Q: The target is a DUF2480 family protein from Saprospirales: MSNSNPPLVNKVAASGLITLKLEEFWPNVELAELDIKDYLFKELLLREKDFREAMKEHDWAQYEGKVLLVYCSTDAIIPMWAYMLIASHAAPHAQDVFQGRPEDYYRTFFTQKLHALDLEKYQDQRVILKGCTDGKAIPPQAYLELTKRLRPVAKSIMFGEPCSTVPIFKRPRNK

The starting minibinder is: MEEVRRRVLALLAEGSREAFREAYRAFRRFVNESMGLSPEEEEALYELYETIRRVLRERGAAEILGEIQ

Folding the sequences together gives this model.
């Protein structure tokens, strides 16, 4: 009769647990902002001639190595050609140009990044999405997208820390 | 310019929520499509925009001021 006392095993390691740390996807970029409000006539109207002159005089080189965020902080109507003009000037300098605020950028970034995630290594694995993110403000959208992408392939999905997890999904046993 | 102004003012006078939305959409389209406006035309556009904003706020429809479509 074989000895039925198996060695003590770290349940996390023996079960094929994978800890996924969303902060590791954080973009390594510096953000810069251009608020179109600063160019409005009487806070409401973008005047074409004045705006074209301002864009010619703007120091676009300051955006080298940065993602330029473009938005208007008021509800003024901004014509589409104004965004096109900004992008035309910024493209040779900025690493990227994005319409929105920092939270919009991170939401879009994580959605795209996690939508493209290679799922092979998570197939039939138990996955913990780590709760502590070292001060990174990971958007809730990242957790939604990742869970959506993992559910078809993972054995289970949990949130939290190794010693204290919240179960999210567990694949039923095959019969 | 005068055509868009006339249309917008008529829609604001109708006073329904659908008319307000249509007035704002017509104005937004004109702003997006217009180029080469004279200083006088720009001032008239500013005044029309102020009128739209005032009417929508007074009528409790300020949420329309930000719609994309």
């Amino acid at each position: 009769m074989s000895n039925s006392n198996p060695p003590l095993v770290n349940k996390v390691a023996a079960s094929g647990l994978i800890t996924l740390k969303l902060e590791e996807f954080w973009p390594n970029v510096e953000l810069a902002e251009l608020d179109i409000k600063d160019y409005l006539f009487k806070e409401l109207l973008l005047r074409e001639k004045d705006f074209r002159e301002a864009m010619k005089e703007h120091d676009w080189a300051q955006y080298e190595g940065k993602v330029l965020l473009v938005y208007c902080s008021t509800d003024a109507i901004i014509p589409m050609w104004a965004y096109m003009l900004i992008a035309s000037h910024a493209a040779p300098h900025a690493q990227d140009v994005f319409q929105g605020r920092p939270e919009d950028y991170y939401r879009t970034f994580f959605t795209q990044k996690l939508h493209a995630l290679d799922l092979e290594k998570y197939q039939d694995q138990r996955v913990i999405l780590k709760g502590c993110t070292d001060g990174k403000a990971i958007p809730p959208q990242a957790y939604l997208e990742l869970t959506k992408r993992l559910r078809p392939v993972a054995k289970s999905i949990m949130f939290g820390e190794p010693c204290s997890t919240v179960p999210i999904f567990k694949r039923p046993r095959n019969k | 310019m005068e055509e868009v102004r006339r249309r917008v003012l008529a829609l604001l006078a109708e006073g329904s929520r659908e008319a307000f939305r249509e007035a704002y959409r017509a104005f937004r389209r004109f702003v997006n499509e217009s180029m080469g406006l004279s200083p006088e035309e720009e001032e008239a556009l500013y005044e029309l925009y102020e009128t739209i904003r005032r009417v929508l706020r007074e009528r409790g429809a300020a949420e329309i001021l930000g719609e994309i479509q």

A: Every structure and every effect on binding here is predicted by a model, not measured.

Q: The first round makes M35Y and Y46D. Binder Met35 lies against target Glu48 and Trp81, and binder Tyr46 against target Lys42 and Leu44. What happens?

A: The predicted loss is large, and the model cannot place the binder reliably. A bulkier loop residue or a charge beside target Leu44 could be responsible.

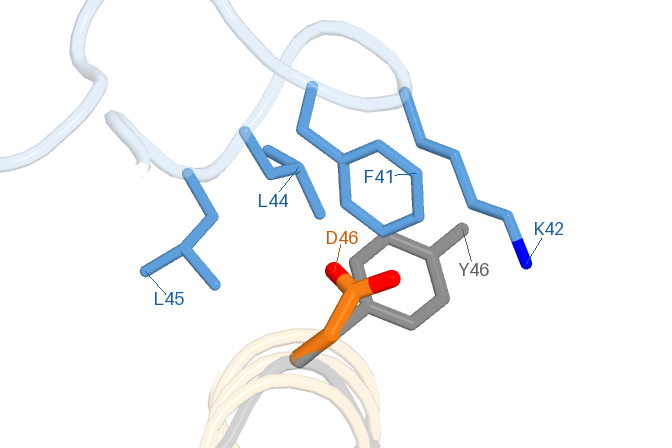
Y46D near target Phe41, Lys42, Leu44 and Leu45, overlaid on the earlier pose, with the old side chain gray, the new orange and target residues blue. Here and below, any dashes link polar atoms that lie close in one sampled model; the text goes by what most predictions agree on, which may be fewer bonds.

Q: What about M35R and Y46F at the same sites, plus E43K, where the glutamate pairs with target Lys42?

A: This is a poorer predicted binder, in a different pose. Phe46 touches target Phe41, Lys42, Leu44 and Leu45, but Lys43 has no lasting partner. Arg35 pairs with target Asp50 yet sits near target Arg47, so repulsion may contribute.

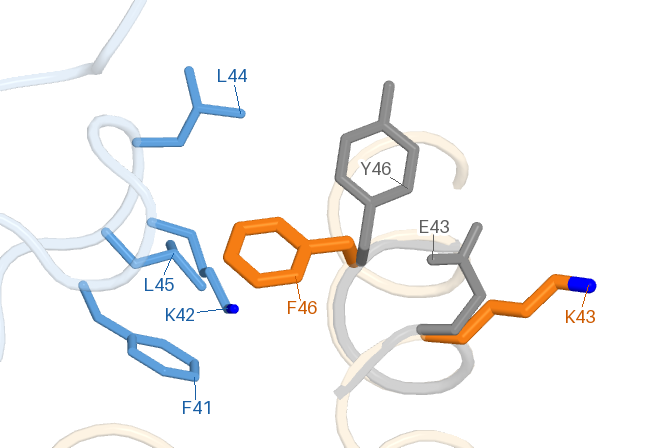
Y46F and E43K near target Phe41, Lys42, Leu44 and Leu45, with the old binder overlaid on the new pose.

Q: Next come R28Q, N32S and R53K. Arg28 rests on target Ile77, Asn32 hydrogen-bonds to target Met80's backbone, and Arg53 touches target Leu44 and forms a salt bridge with target Asp75.

A: Predicted affinity decreases sharply, with no dependable pose. The shorter side chains may miss their partners, though no single edit can be blamed.

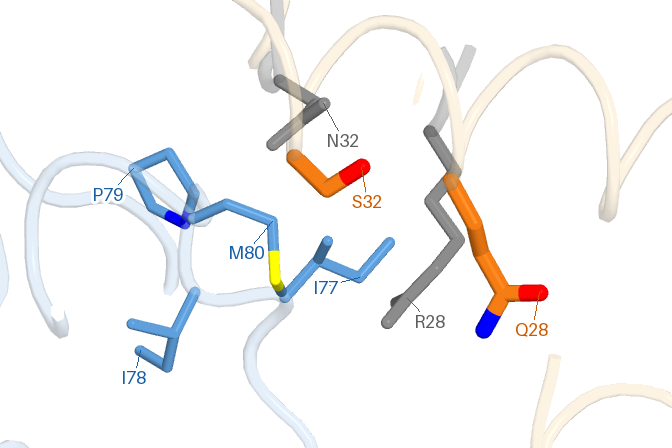
N32S and R28Q near target Ile77, Ile78, Pro79 and Met80.

Q: And R28F alone, replacing the helix 2 arginine against target Ile77?

A: It is predicted to be very harmful, leaving the placement uncertain. Phenylalanine ordinarily suits isoleucine, but a rigid ring may not fit where a flexible chain does.

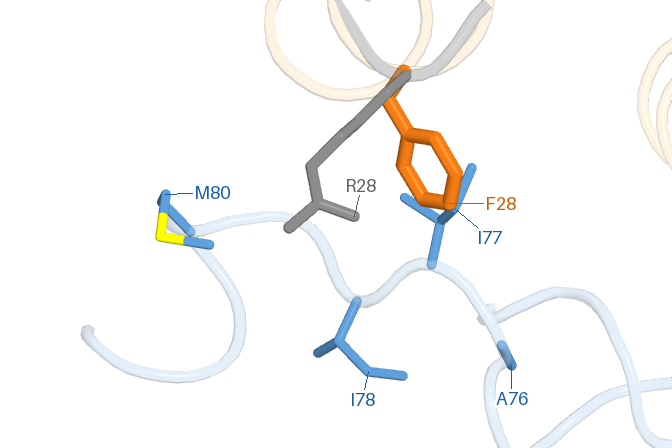
R28F near target Ala76, Ile77, Ile78 and Met80, overlaid on the earlier pose.

Q: E42V and R53E change the residues that form salt bridges with target Arg47 and Asp75, respectively. How do they fare?

A: The variant is far less likely to bind, by the model, and has no trustworthy pose. Neither bridge can form, and Glu53 would probably repel target Asp75.

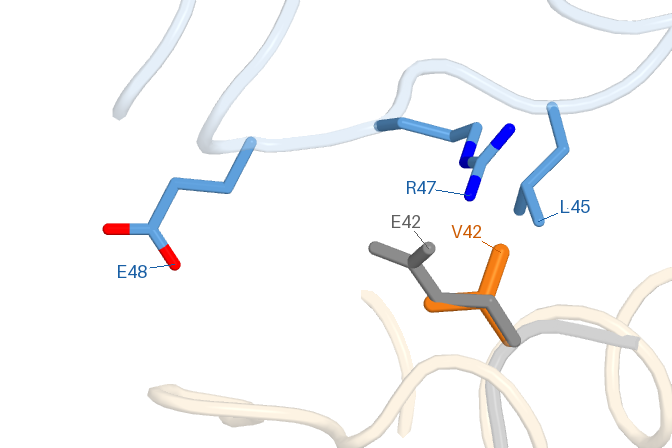
E42V near target Leu45, Arg47 and Glu48, overlaid on the earlier pose.

Q: What of M35N with P39E? Met35 covers target Glu48 and Trp81, while Pro39 grazes target Arg47.

A: They bring a large predicted loss and no clear docking. Polar asparagine may cover the tryptophan poorly, and losing proline may alter the start of helix 3.

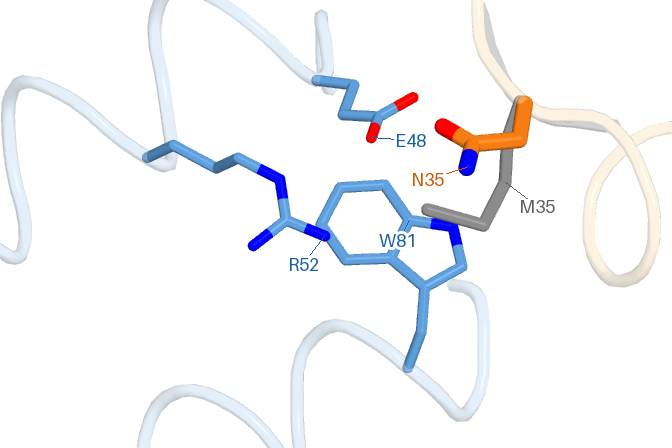
M35N near target Glu48, Arg52 and Trp81, overlaid on the earlier pose.

Q: Y24H changes a helix 2 tyrosine that leans on target Ile77. The result?

A: It is a better predicted binder and becomes the current lead. His24 only brushes Ile77, but binder Val31 gains target Pro79, and binder Tyr49 and Leu65 pack against target Asp75. The smaller ring may let the helices settle closer.

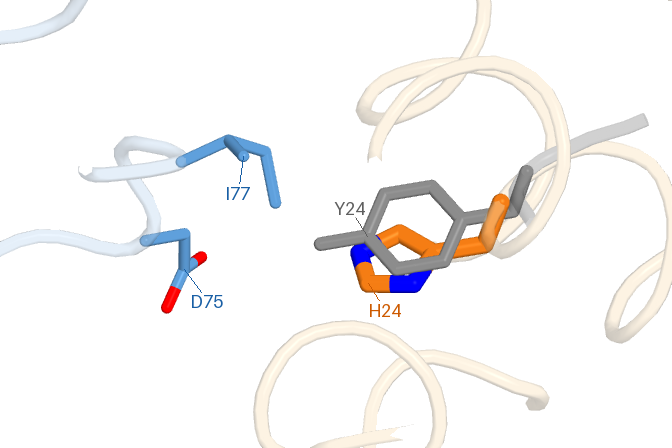
Y24H near target Asp75 and Ile77.

Q: Now R28A, M35L and E63D. Arg28 meets target Ile77, Met35 meets target Glu48 and Trp81, and Glu63 has no consistent partner.

A: Predicted affinity increases, and all three join the current lead. Ala28 still touches Ile77, Leu35 sits against Trp81, and Asp63 stays unengaged. Compact nonpolar side chains plausibly suit these hydrophobic partners, though the credit cannot be divided.

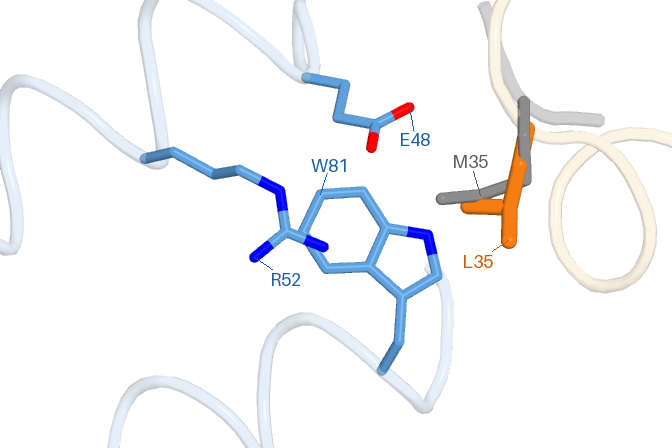
M35L near target Glu48, Arg52 and Trp81.

Q: How about A28R, L35V and Y49K? Ala28 touches target Ile77 and Leu35 target Trp81. Tyr49 spans target Leu44, Asp75 and Ile77, hydrogen-bonding to Asp75's backbone.

A: The set is predicted to be very harmful. Arg28 touches Ile77, and Lys49 keeps Leu44 and the Asp75 bond but loses Ile77. Val35 leaves Trp81, binder Gly36 loses its hydrogen bond to target Glu48, and binder Tyr46 leaves target Leu45. Thinner hydrophobic packing is a likely cause.

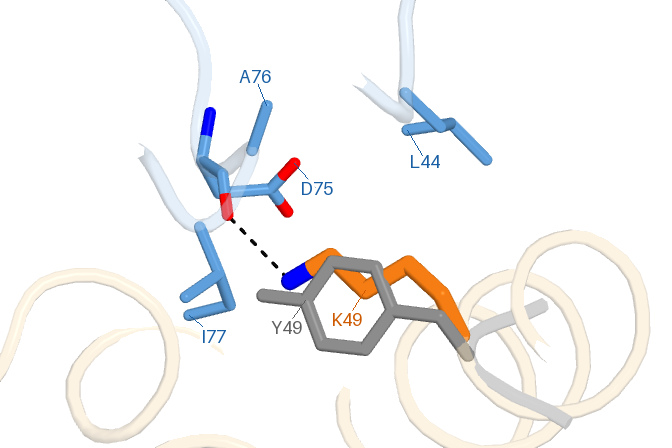
Y49K near target Leu44, Asp75, Ala76 and Ile77.

Q: Then N32D, S34A and L35Y? Asn32 bonds to target Met80's backbone, Ser34 skims target Trp81, and Leu35 presses against it.

A: These give a predicted loss. Asp32 preserves the Met80 contacts, but Ala34 has no regular partner and Tyr35 merely grazes target Glu48. Uncovering Trp81 may be the cost.

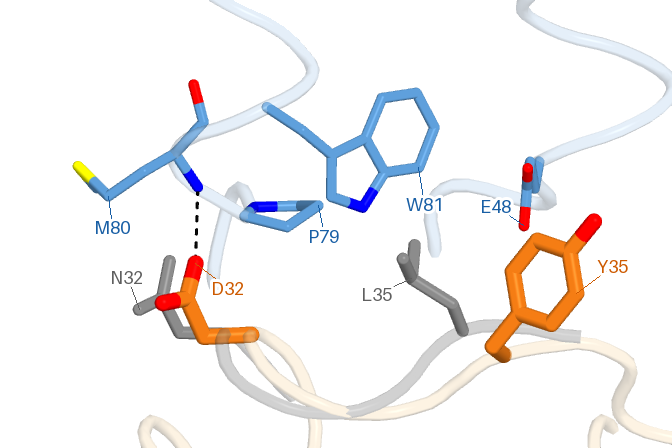
N32D and L35Y near target Glu48, Pro79, Met80 and Trp81.

Q: Y49T comes with R53K. Both original residues touch target Leu44 and Asp75, and Tyr49 also reaches target Ile77.

A: This is a much poorer predicted binder, without a settled pose. Threonine is probably too short to span that surface, and lysine may replace arginine's broad charged group imperfectly.

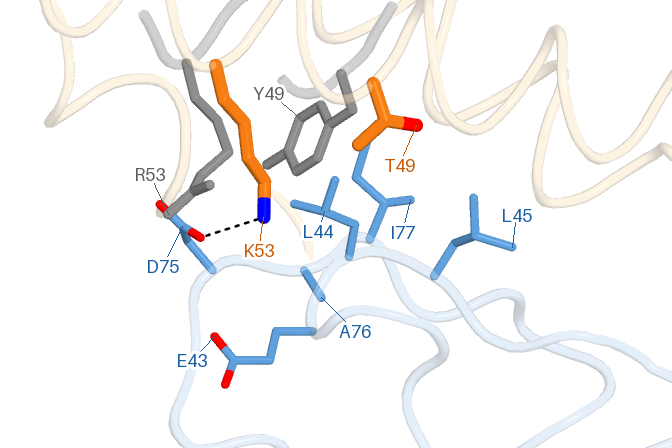
R53K and Y49T near target Glu43, Leu44, Leu45, Asp75, Ala76 and Ile77.

Q: What do L45K and E50V do? Binder Leu45 faces the target's own Leu45, and binder Glu50 lies against target Leu44.

A: They yield a predicted gain and enter the current lead. Lys45 keeps the contact, presumably through its hydrocarbon stem, while Val50 hardly touches Leu44. Binder Phe27 and Tyr49 gain target Leu45 as binder Tyr46 leaves it. That repacking may outweigh losing the salt bridge from binder Glu42 and the hydrogen bond from Tyr49.

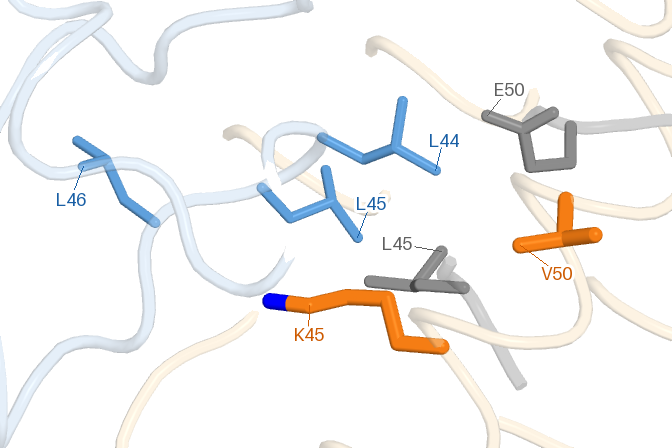
L45K and E50V near target Leu44, Leu45 and Leu46.

Q: Consider E42K and Y49M. Glu42 still touches target Arg47, and Tyr49 covers target Leu44, Leu45 and Ile77.

A: Predicted affinity decreases steeply, and the docking becomes unreliable. Lysine may repel Arg47, and methionine lacks the ring's broad face.

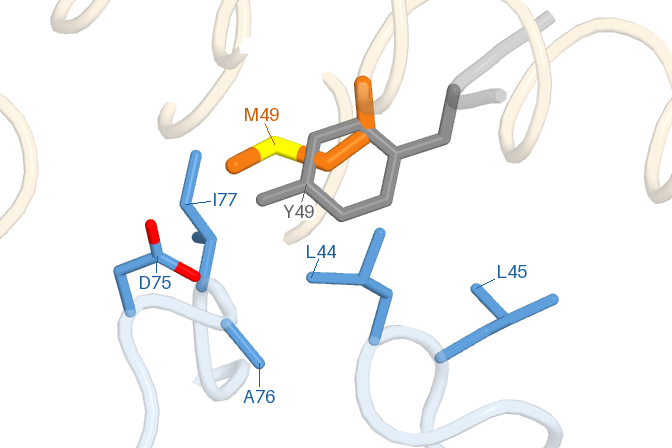
Y49M near target Leu44, Leu45, Asp75, Ala76 and Ile77.

Q: And F27A with L35G? Phe27 bridges target Leu45 and Ile77, while Leu35 now meets target Glu48 and Trp81.

A: The design is much less likely to bind, by the model. Ala27 scarcely reaches Ile77, Gly35 scarcely reaches Glu48, and binder His24 loses Ile77. Binder Tyr49 regains its hydrogen bond and touches target Ala76, apparently too little to replace the lost nonpolar surface.

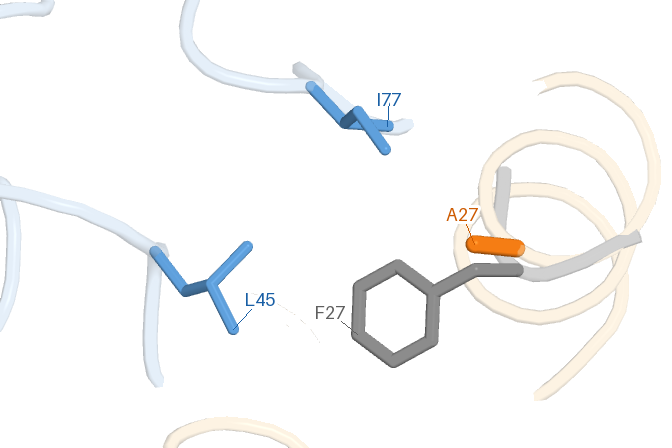
F27A near target Leu45 and Ile77.

Q: Next are F27K, R53K and L65H. Phe27 lies across target Leu45 and Ile77, Arg53 pairs with target Asp75, and Leu65 brushes that aspartate.

A: A large predicted loss follows, with no convincing pose. A charge replacing the ring on a hydrophobic patch is one plausible cause among the three edits.

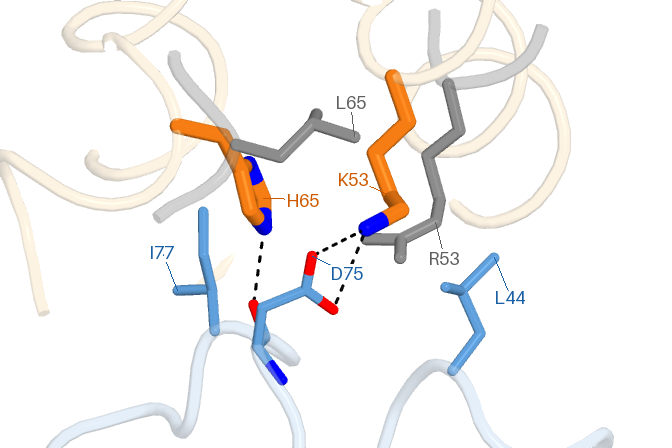
R53K and L65H near target Leu44, Asp75 and Ile77.

Q: What about Y46N alone? The tyrosine sits against target Phe41, Lys42 and Leu44.

A: It is predicted to be harmless, with no clear change, so the current lead stays. Asn46 lightly touches target Phe41, Leu44, Leu45 and Arg47. Binder Val31 gains target Leu45, and binder Val50 packs against Leu44 as binder Arg53 leaves it. Neighbors seem able to compensate for this ring.

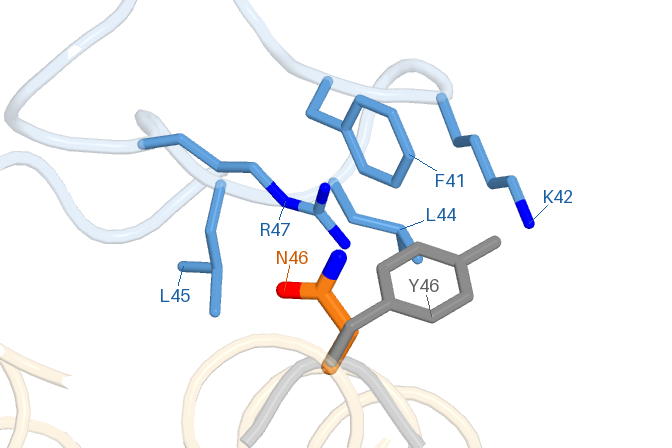
Y46N near target Phe41, Lys42, Leu44, Leu45 and Arg47.

Q: And G36D, E43Q and R53Y? Gly36's backbone bonds to target Glu48, Glu43 skims target Lys42 and Arg47, and Arg53 meets target Leu44 and Asp75.

A: Together they are predicted to be harmful. Asp36 keeps the bond but puts a negative charge beside Glu48, Gln43 has no stable contact, and Tyr53 only grazes Asp75. Binder Phe27 also loses target Leu45. Repulsion and the missing salt bridge probably contribute.

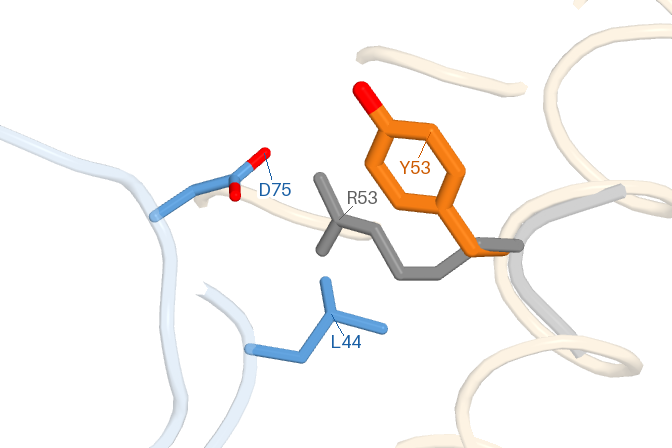
R53Y near target Leu44 and Asp75.

Q: Which design is best overall?

A: The one carrying Y24H, R28A, M35L, L45K, E50V and E63D is a far better predicted binder than the start, with a confidently modelled interface: MEEVRRRVLALLAEGSREAFREAHRAFARFVNESLGLSPEEEEAKYELYVTIRRVLRERGAADILGEIQ

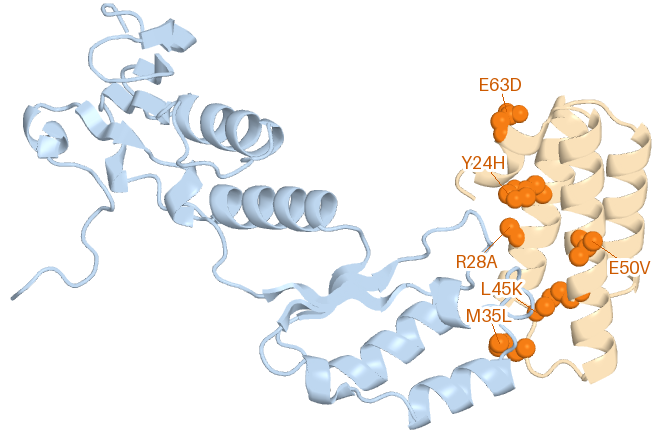
The final complex, with the target pale blue, the binder pale orange and side chains that differ from the start as orange spheres.

Q: What does this target want from a binder?

A: The predictions favor nonpolar cover for target Leu44, Leu45 and Ile77, supplied by rings at binder positions 27 and 49 and by Val31. Nearby, they favor modest size, with histidine at 24 and alanine at 28. Leucine at 35 suits target Trp81, while position 45 accepts lysine and position 46 tolerates asparagine.

The favored polar contacts are binder Arg53 with target Asp75, binder Asn32 with target Met80's backbone, and binder Gly36 with target Glu48.

The predictions argue against phenylalanine at 28, shrinking or charging positions 27, 35 and 49, replacing Arg53, and placing like charges beside target Arg47, Glu48 or Asp75. Only the first of these warnings rests on an isolated edit, and the others are inferred from combinations.